The binder covered a largely helical surface, bordered by loops, on a type IV restriction endonuclease Mrr domain-containing protein. All structures and effects on binding described here were computed, and none was tested by experiment.

Target sequence: MLPEDKMPEAEVTLRLAISLIESDHVVGDIQAAIDGAQVKTGSTIHFPIVEFLNAHGWESTEQREQWQAKYSNKKYSASIIIHSSSGEGDLVADLKSGQRLRVESKKGPLKRSKSSQEYPLIREAIGQLITVEHAEESDVLAVAVPKSEKFDALAEQWRIRPLMKSTGLHIITVGRDNSISGLSDVGI

Starting 67-residue minibinder: GDDDDDDEDDEEEMAKILLAAFIEAFKKNPGKDKEKLKKRFAKEIEYLRKNFPDSEDFKELEEALAS

This is the structural model for those sequences.
């Protein structure tokens, strides 16, 4: 069962992958890098990747009992390839525009409480995004965070300010309905 | 202005996020990777220099760029 008041980082990455494929924005398969420690440590399961994907109609194409696999859905031609090596971004996809999308994901709160964690999370994600390996000038670089009132407000300010726009860096918000916002400048 | 005033400081808050991200990036990428990043973000760094020259964060960024 997923937490109601926060979205784990793996969930952010996978919901974005699902949304991009189901909305027909990509060519070929999406690479999703998920840190093994976010999935399982010893016998403790922190995020049930296989059950999550199965619940969304995505099934492993492999016979092995492991979460690192290629997942497919018969409704779509693209697959999601899950691995644990993230130096080139937590999510890598080829967009129909011909550009490569590289994303750094962060977990975060879905509802406001007494503390504000959104600014430090965005700050950290942008810093990591700037240093992503193998990025080309034509690549679309984005951070992804959960859709919430606060995160959406931050992403809106980022999108409309000339200084932020000039960086070419985007902030995506990802909802539990698999909605995404923040990539309108690249047709998404 | 270093106060957290929502209305007056929205652009300043976005600039602070970018400054902190640049500081982290340039401290982690010495040498040739740093020069590639400097060239890529030259316009943004110059904007921050002109608009926030006395901020402690910008002074830290300049130190990271020089090292």
């Amino acid at each position: 069962m997923l937490p109601e008041d926060k979205m784990p980082e793996a969930e952010v990455t996978l919901r974005l992958a699902i949304s991009l494929i189901e909305s027909d924005h990509v060519v070929g398969d999406i690479q999703a890098a998920i840190d093994g420690a976010q999935v399982k440590t010893g016998s403790t399961i922190h995020f049930p990747i296989v059950e999550f994907l199965n619940a969304h109609g995505w099934e492993s194409t492999e016979q092995r009992e492991q979460w690192q696999a290629k997942y497919s859905n018969k409704k779509y031609s693209a697959s999601i390839i899950i691995h644990s090596s993230s130096g080139e971004g937590d999510l890598v996809a080829d967009l129909k525009s011909g550009q490569r999308l590289r994303v750094e994901s962060k977990k975060g709160p879905l509802k406001r409480s007494k503390s504000s964690q959104e600014y430090p999370l965005i700050r950290e994600a942008i810093g990591q995004l700037i240093t992503v390996e193998h990025a080309e000038e034509s690549d679309v670089l984005a951070v992804a965070v959960p859709k919430s009132e606060k995160f959406d407000a931050l992403a809106e300010q980022w999108r409309i300010r000339p200084l932020m726009k000039s960086t070419g860096l985007h902030i995506i918000t990802v909802g539990r309905d698999n909605s995404i916002s923040g990539l309108s400048d690249v047709g998404i | 202005g270093d106060d957290d005033d929502d209305d007056e400081d929205d652009e300043e808050e976005m600039a602070k996020i970018l400054l902190a991200a640049f500081i982290e990036a340039f401290k982690k990428n010495p040498g040739k990777d740093k020069e590639k990043l400097k060239k890529r973000f030259a316009k943004e760094i110059e904007y921050l220099r002109k608009n926030f020259p006395d901020s402690e964060d910008f002074k830290e960024l300049e130190e990271a760029l020089a090292s």

Mutations always refer to the binder, and each design was compared with the baseline, the best design up to that point.

## Design 1

Ile17Val/Glu44Thr was predicted to strengthen binding and became the baseline. In the first helix, Val17 kept its contact with target Arg123 and exchanged Trp158 for Ile126. In the second, Thr44 gave up target Leu163 but retained the hydrogen bonds to Ser166 and the Thr167 backbone, adding one to the Ser166 backbone. A short hydroxyl side chain may suit this polar site, although the binder also shifted and neither mutation was tested alone.

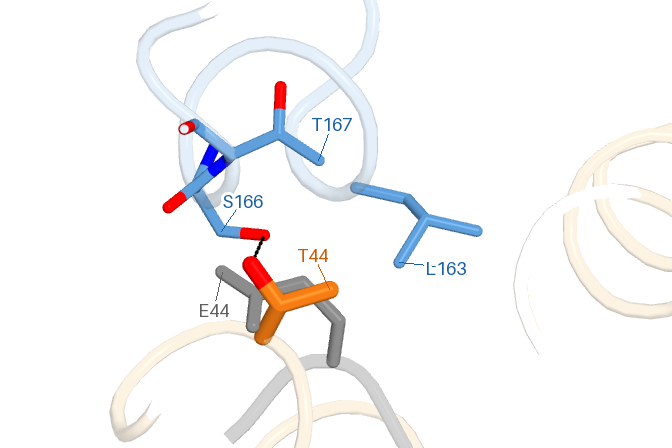
Glu44Thr beside target Leu163, Ser166 and Thr167, with the old side chain gray, the new one orange and target residues blue. These views use one predicted model apiece and draw its polar contacts as dashes; the discussion ignores those that don't recur across predictions.

## Design 2

Computed binding went down with Glu11Arg/Ala21Gly. Both first-helix positions lost packing, Arg11 against target Leu163 and Gly21 against target Ile130. Glycine removed a methyl group from a hydrophobic contact and may also have destabilized the helix.

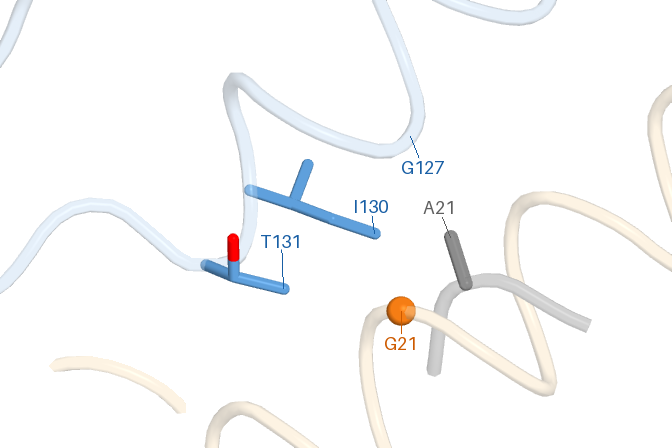
Ala21Gly near target Gly127, Ile130 and Thr131.

## Design 3

Asp10Ala/Met14Arg/Ala15His/Val17Leu was disfavored by the calculation. Met14 had rested against target Trp158, Arg161, Leu163 and Met164. Arg14 lost the last two and brought a positive charge close to Arg161, a plausible source of repulsion. Leu17 lost target Ile126, while positions 10 and 15 had been marginal to begin with.

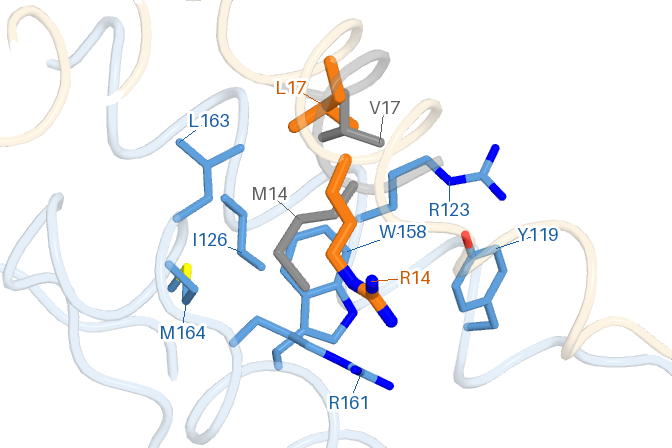
Met14Arg and Val17Leu with target Arg123, Ile126, Trp158, Arg161, Leu163 and Met164.

## Design 4

The modelled interface deteriorated with Glu11Asp/Arg40Thr. From the second helix, Arg40 had hydrogen-bonded to the backbone of target Glu136, Glu137 and Asp139 and lain against Leu141. Threonine, probably too short to reach this loop, kept none of these contacts. Asp11 traded packing on target Leu163 for a salt bridge to Arg161, which evidently did not compensate.

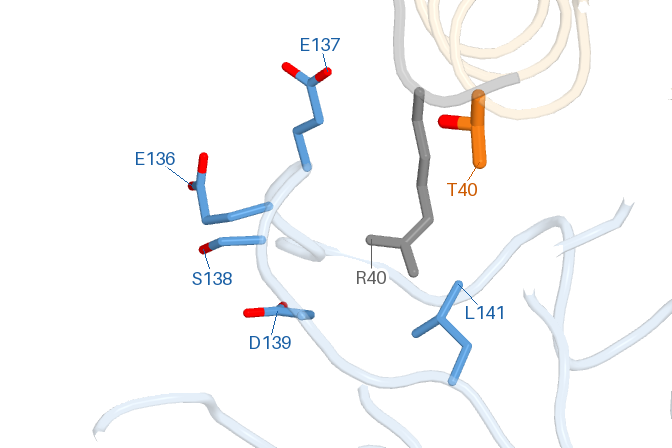
Arg40Thr beside target Glu136, Glu137, Asp139 and Leu141.

## Design 5

Asp3Lys/Asp5Tyr/Ala21Ser/Leu48Ser was predicted to be harmful. The serines only grazed target Ile130 and Leu163, against which Ala21 and Leu48, respectively, had packed. Placing polar groups at two hydrophobic contacts was the likelier cause, since positions 3 and 5 in the N-terminal loop had no firm contact before or after.

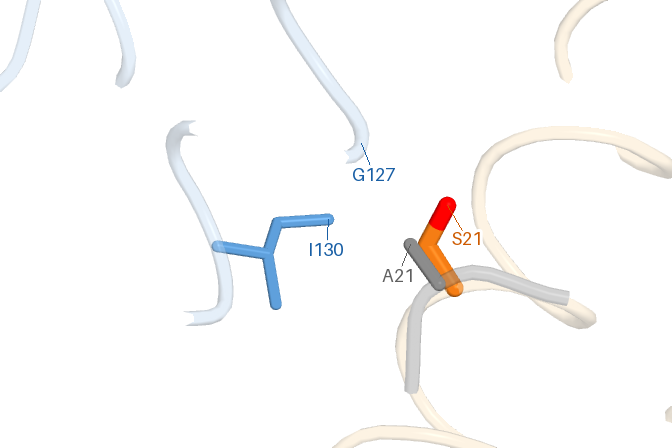
Ala21Ser near target Gly127 and Ile130.

## Design 6

Glu11Trp/Thr44His was predicted to weaken binding greatly. The binder could not be placed reliably, so the new contacts were unknown. Bulky rings may have fitted poorly where Glu11 had met target Leu163 and Thr44 had hydrogen-bonded to target Ser166 and Thr167.

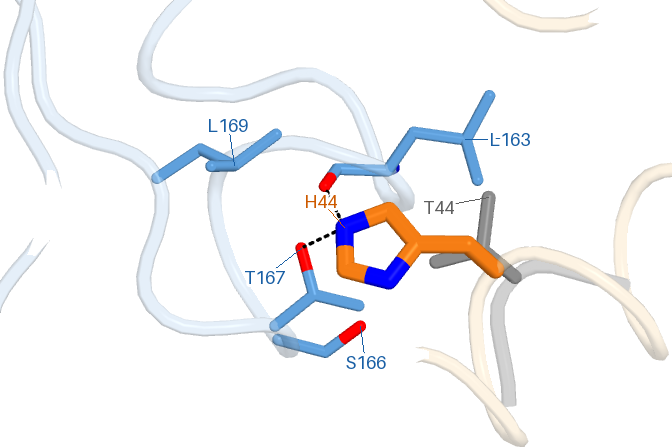
Thr44His with target Leu163, Ser166, Thr167 and Leu169.

## Design 7

With Arg40Ile/Phe41Thr, computed binding went down. Isoleucine could not replace the arginine's hydrogen bonds to the target loop, and threonine lost the packing of Phe41 against target Ile130, Thr167 and Leu169. The binder shifted, and its Ala21 and Thr44 also lost packing, suggesting that the mutated pair had helped seat both helices.

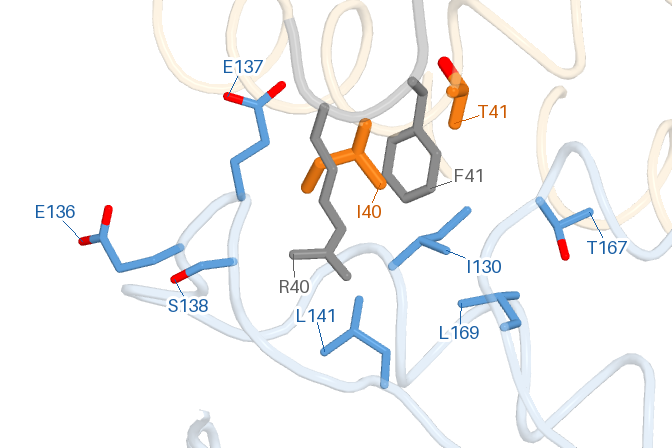
Arg40Ile and Phe41Thr with target Ile130, Glu136, Glu137, Leu141, Thr167 and Leu169.

## Design 8

Asp3Glu/Asp9Gln was predicted to be harmless but brought no gain, and the baseline was kept. Position 3 remained peripheral. Gln9 lost the salt bridge from Asp9 to target Arg161, so this ion pair from the N-terminal loop probably contributed little.

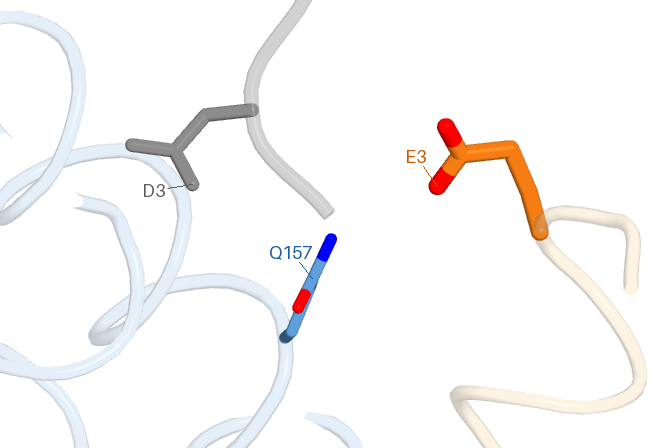
Asp3Glu near target Gln157, with the old binder laid onto the new pose.

## Design 9

The calculation strongly disfavored Asp6Ala/Glu11Leu/Leu18Tyr/Thr44His. No dependable binding arrangement emerged to explain the result. Tyrosine may have crowded the site where Leu18 had met target Leu163 and Thr167. As in design 6, His44 came with a replacement of Glu11, so their effects could not be separated.

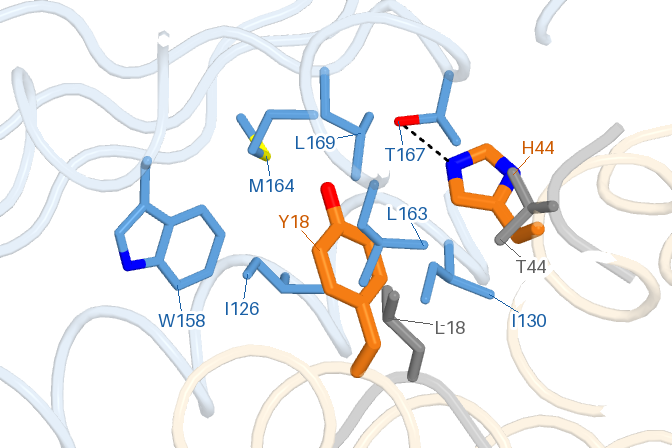
Leu18Tyr and Thr44His with target Ile130, Leu163, Met164, Thr167 and Leu169.

## Design 10

Asp9Glu/Tyr47Leu left computed binding about the same and was not retained. Glu9 lost the salt bridge to target Arg161, and Leu47, in the second helix, kept target Leu163 but not Pro162. The binder shifted, losing some first-helix packing while its Asp10 engaged target Tyr119, Lys150 and Leu154. These changes may have offset one another.

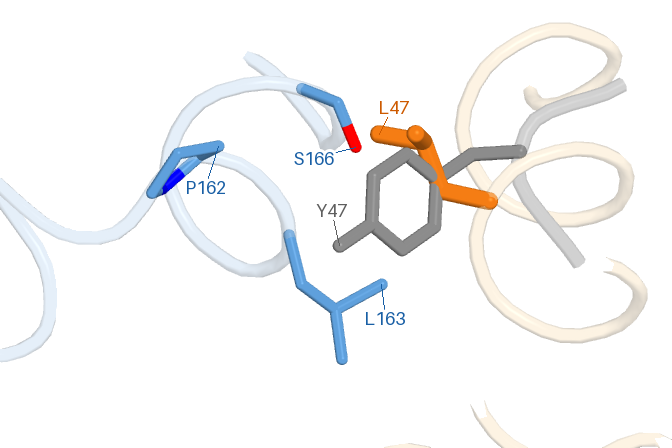
Tyr47Leu beside target Pro162, Leu163 and Ser166.

## Design 11

The modelled interface improved with Met14Ile/Asn29Phe, and both mutations were carried forward. Ile14 preserved the methionine's contacts with target Trp158, Arg161, Leu163 and Met164, using a less flexible hydrophobic side chain. In the loop after the first helix, Phe29 lay against target Thr131, where Asn29 had made no lasting contact in the baseline. Either change could have produced the gain.

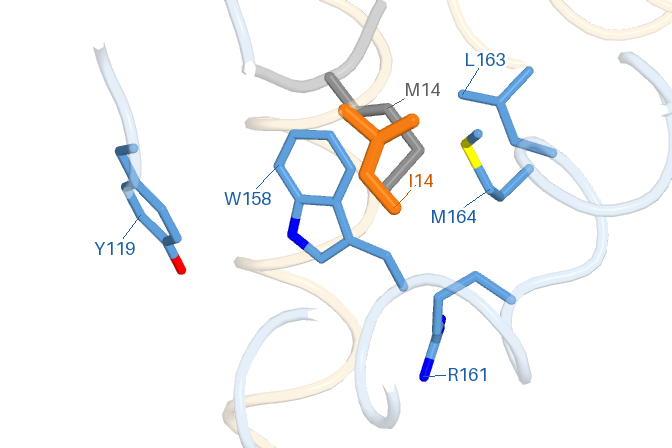
Met14Ile among target Trp158, Arg161, Leu163 and Met164.

## Design 12

Computed binding went down sharply with Asp7Asn/Val17Phe/Arg40Leu/Phe41Leu. Leu40 lost the hydrogen bonds to the target loop, and Leu41 lost the packing against target Thr167 and Leu169, echoing design 7. Phe17 touched the same target residues as valine, so its contacts revealed no penalty for the added bulk. Position 7 stayed clear of the target.

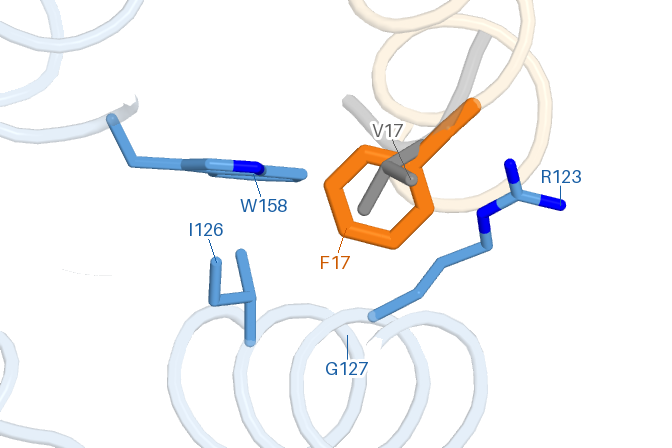
Val17Phe with target Arg123, Ile126, Gly127 and Trp158.

## Design 13

Ala25Arg/Phe29Trp/Lys43Ser/Tyr47Asn was predicted to weaken binding. Arg25 and Ser43 gained hydrogen bonds to the backbone of target Thr131 and Ser166, respectively. However, Trp29 moved from target Thr131 to Glu133, and Asn47 lost Pro162 and set a polar amide against Leu163. The new bonds may have been worth less than the hydrophobic packing surrendered.

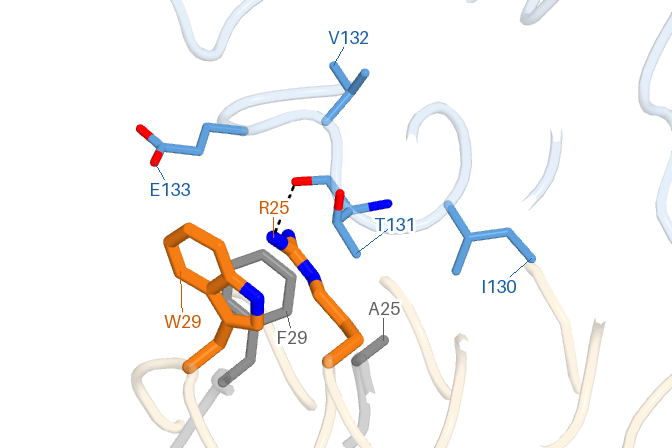
Ala25Arg and Phe29Trp with target Ile130, Thr131, Val132 and Glu133.

## Design 14

Asp2Tyr/Glu13Leu/Glu24Lys/Lys39Arg was favored by the calculation and became the baseline. In the first helix, Leu13 packed against target Tyr119, which glutamate had only brushed, and Lys24 made a new contact with target Thr131. In the second, Arg39 turned a marginal contact with target Glu137 into packing and a salt bridge. Tyr2 remained off the interface. Added hydrophobic contact and better charge pairing may both have helped.

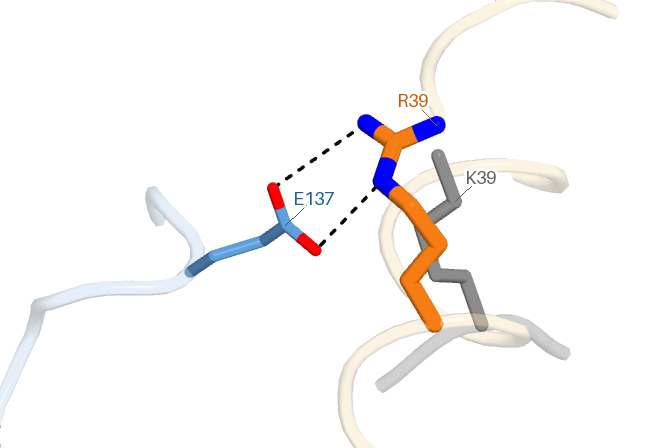
Lys39Arg beside target Glu137.

## Design 15

Gly1Ser/Glu63Ala had no appreciable effect on computed binding and was not adopted. Neither the N-terminus nor position 63, in the third helix, engaged the target before or after mutation.

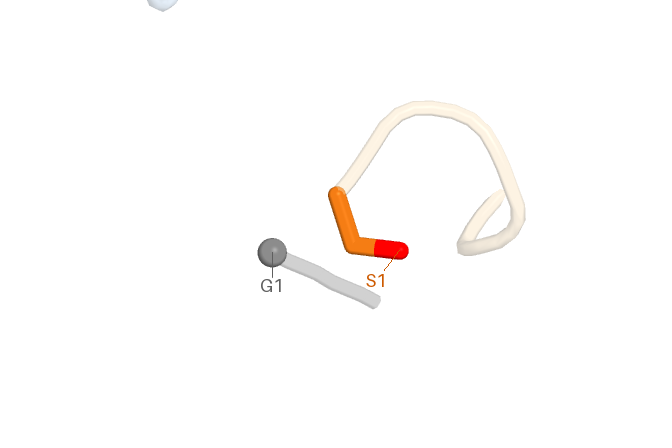
Gly1Ser, with the old binder laid onto the new pose and no target residue close enough to be drawn.

## Design 16

Asp6Asn/Lys36Arg was predicted to be neutral, leaving the baseline in place. In the second helix, Arg36 exchanged the lysine's salt bridge to target Glu136 for a hydrogen bond to the Ala135 backbone, apparently a roughly even trade. Position 6 had no steady contact in either form.

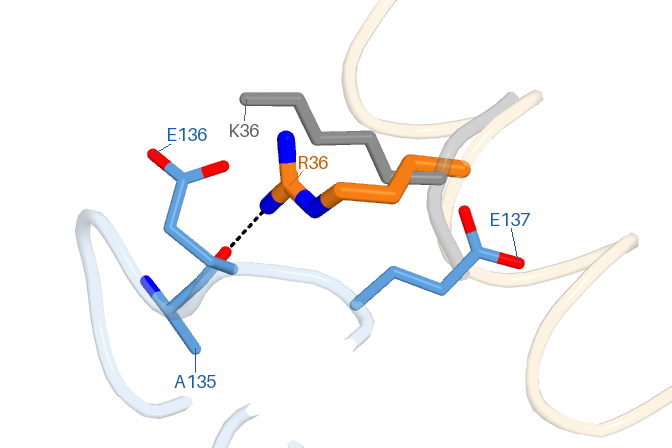
Lys36Arg near target Ala135, Glu136 and Glu137.

## Design 17

The modelled interface deteriorated markedly with Glu11Met/Ala21Trp. Met11 still lay against target Arg161 and Leu163 but lost the glutamate's hydrogen bond to the Leu163 backbone. Trp21 reached target Gly127 and Thr131 as well as Ile130, while binder Val17 lost target Tyr119 and Ile126. The large ring may have wedged the first helix away from the surface.

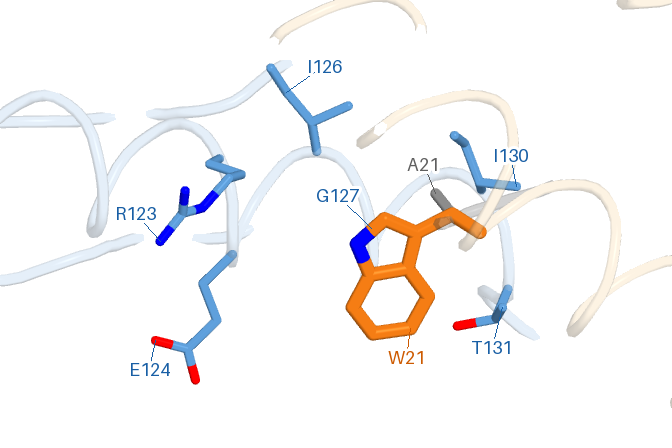
Glu11Met's partner mutation, Ala21Trp, with target Ile126, Gly127, Ile130 and Thr131.

## The best design and the target's preferences

Design 14 was the best overall, with a confidently modelled interface and predicted binding far stronger than at the start. It combined the mutations of designs 1, 11 and 14.

Final sequence: GYDDDDDEDDEELIAKVLLAAFIKAFKKFPGKDKEKLKRRFAKTIEYLRKNFPDSEDFKELEEALAS

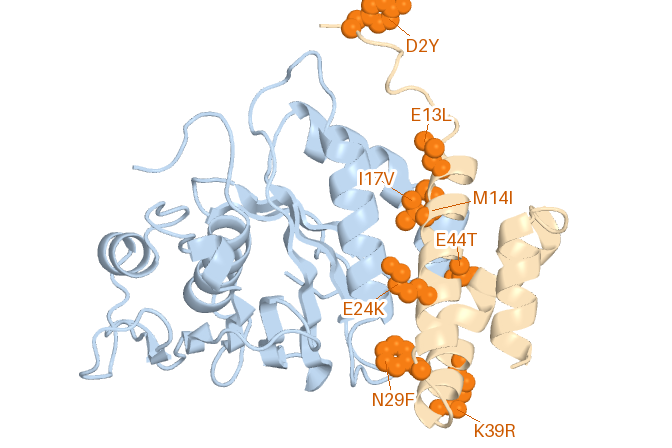
The final complex, with the target pale blue, the binder pale orange and side chains that differ from the start as orange spheres.

Because mutations always came in groups, the preferences at single positions were inferences. Along the first helix, the predictions favored medium-sized aliphatic residues: Leu13 against target Tyr119, Ile14 against Trp158, Leu163 and Met164, Val17 against Arg123 and Ile126, and Leu18 against Leu163 and Thr167. Binder Ala21 appeared to suit target Ile130, since smaller, more polar and larger substitutes all occurred in disfavored designs, as did every replacement of binder Glu11. In the following loop, Phe29 covered target Thr131.

On the second helix, the predictions favored Arg40 for hydrogen bonding to the backbone of the target's acidic loop, with basic residues at 36 and 39 facing target Glu136 and Glu137. They also favored an aromatic Phe41 against target Ile130, Thr167 and Leu169, a small hydroxyl-bearing Thr44 at target Ser166 and Thr167, and hydrophobic residues at 47 and 48 over target Leu163. The changes to avoid, on this computed evidence, were positive charge near target Arg161, bulky rings at binder positions 21 and 44, polar groups at the hydrophobic contacts, and loss of binder Arg40 or Phe41.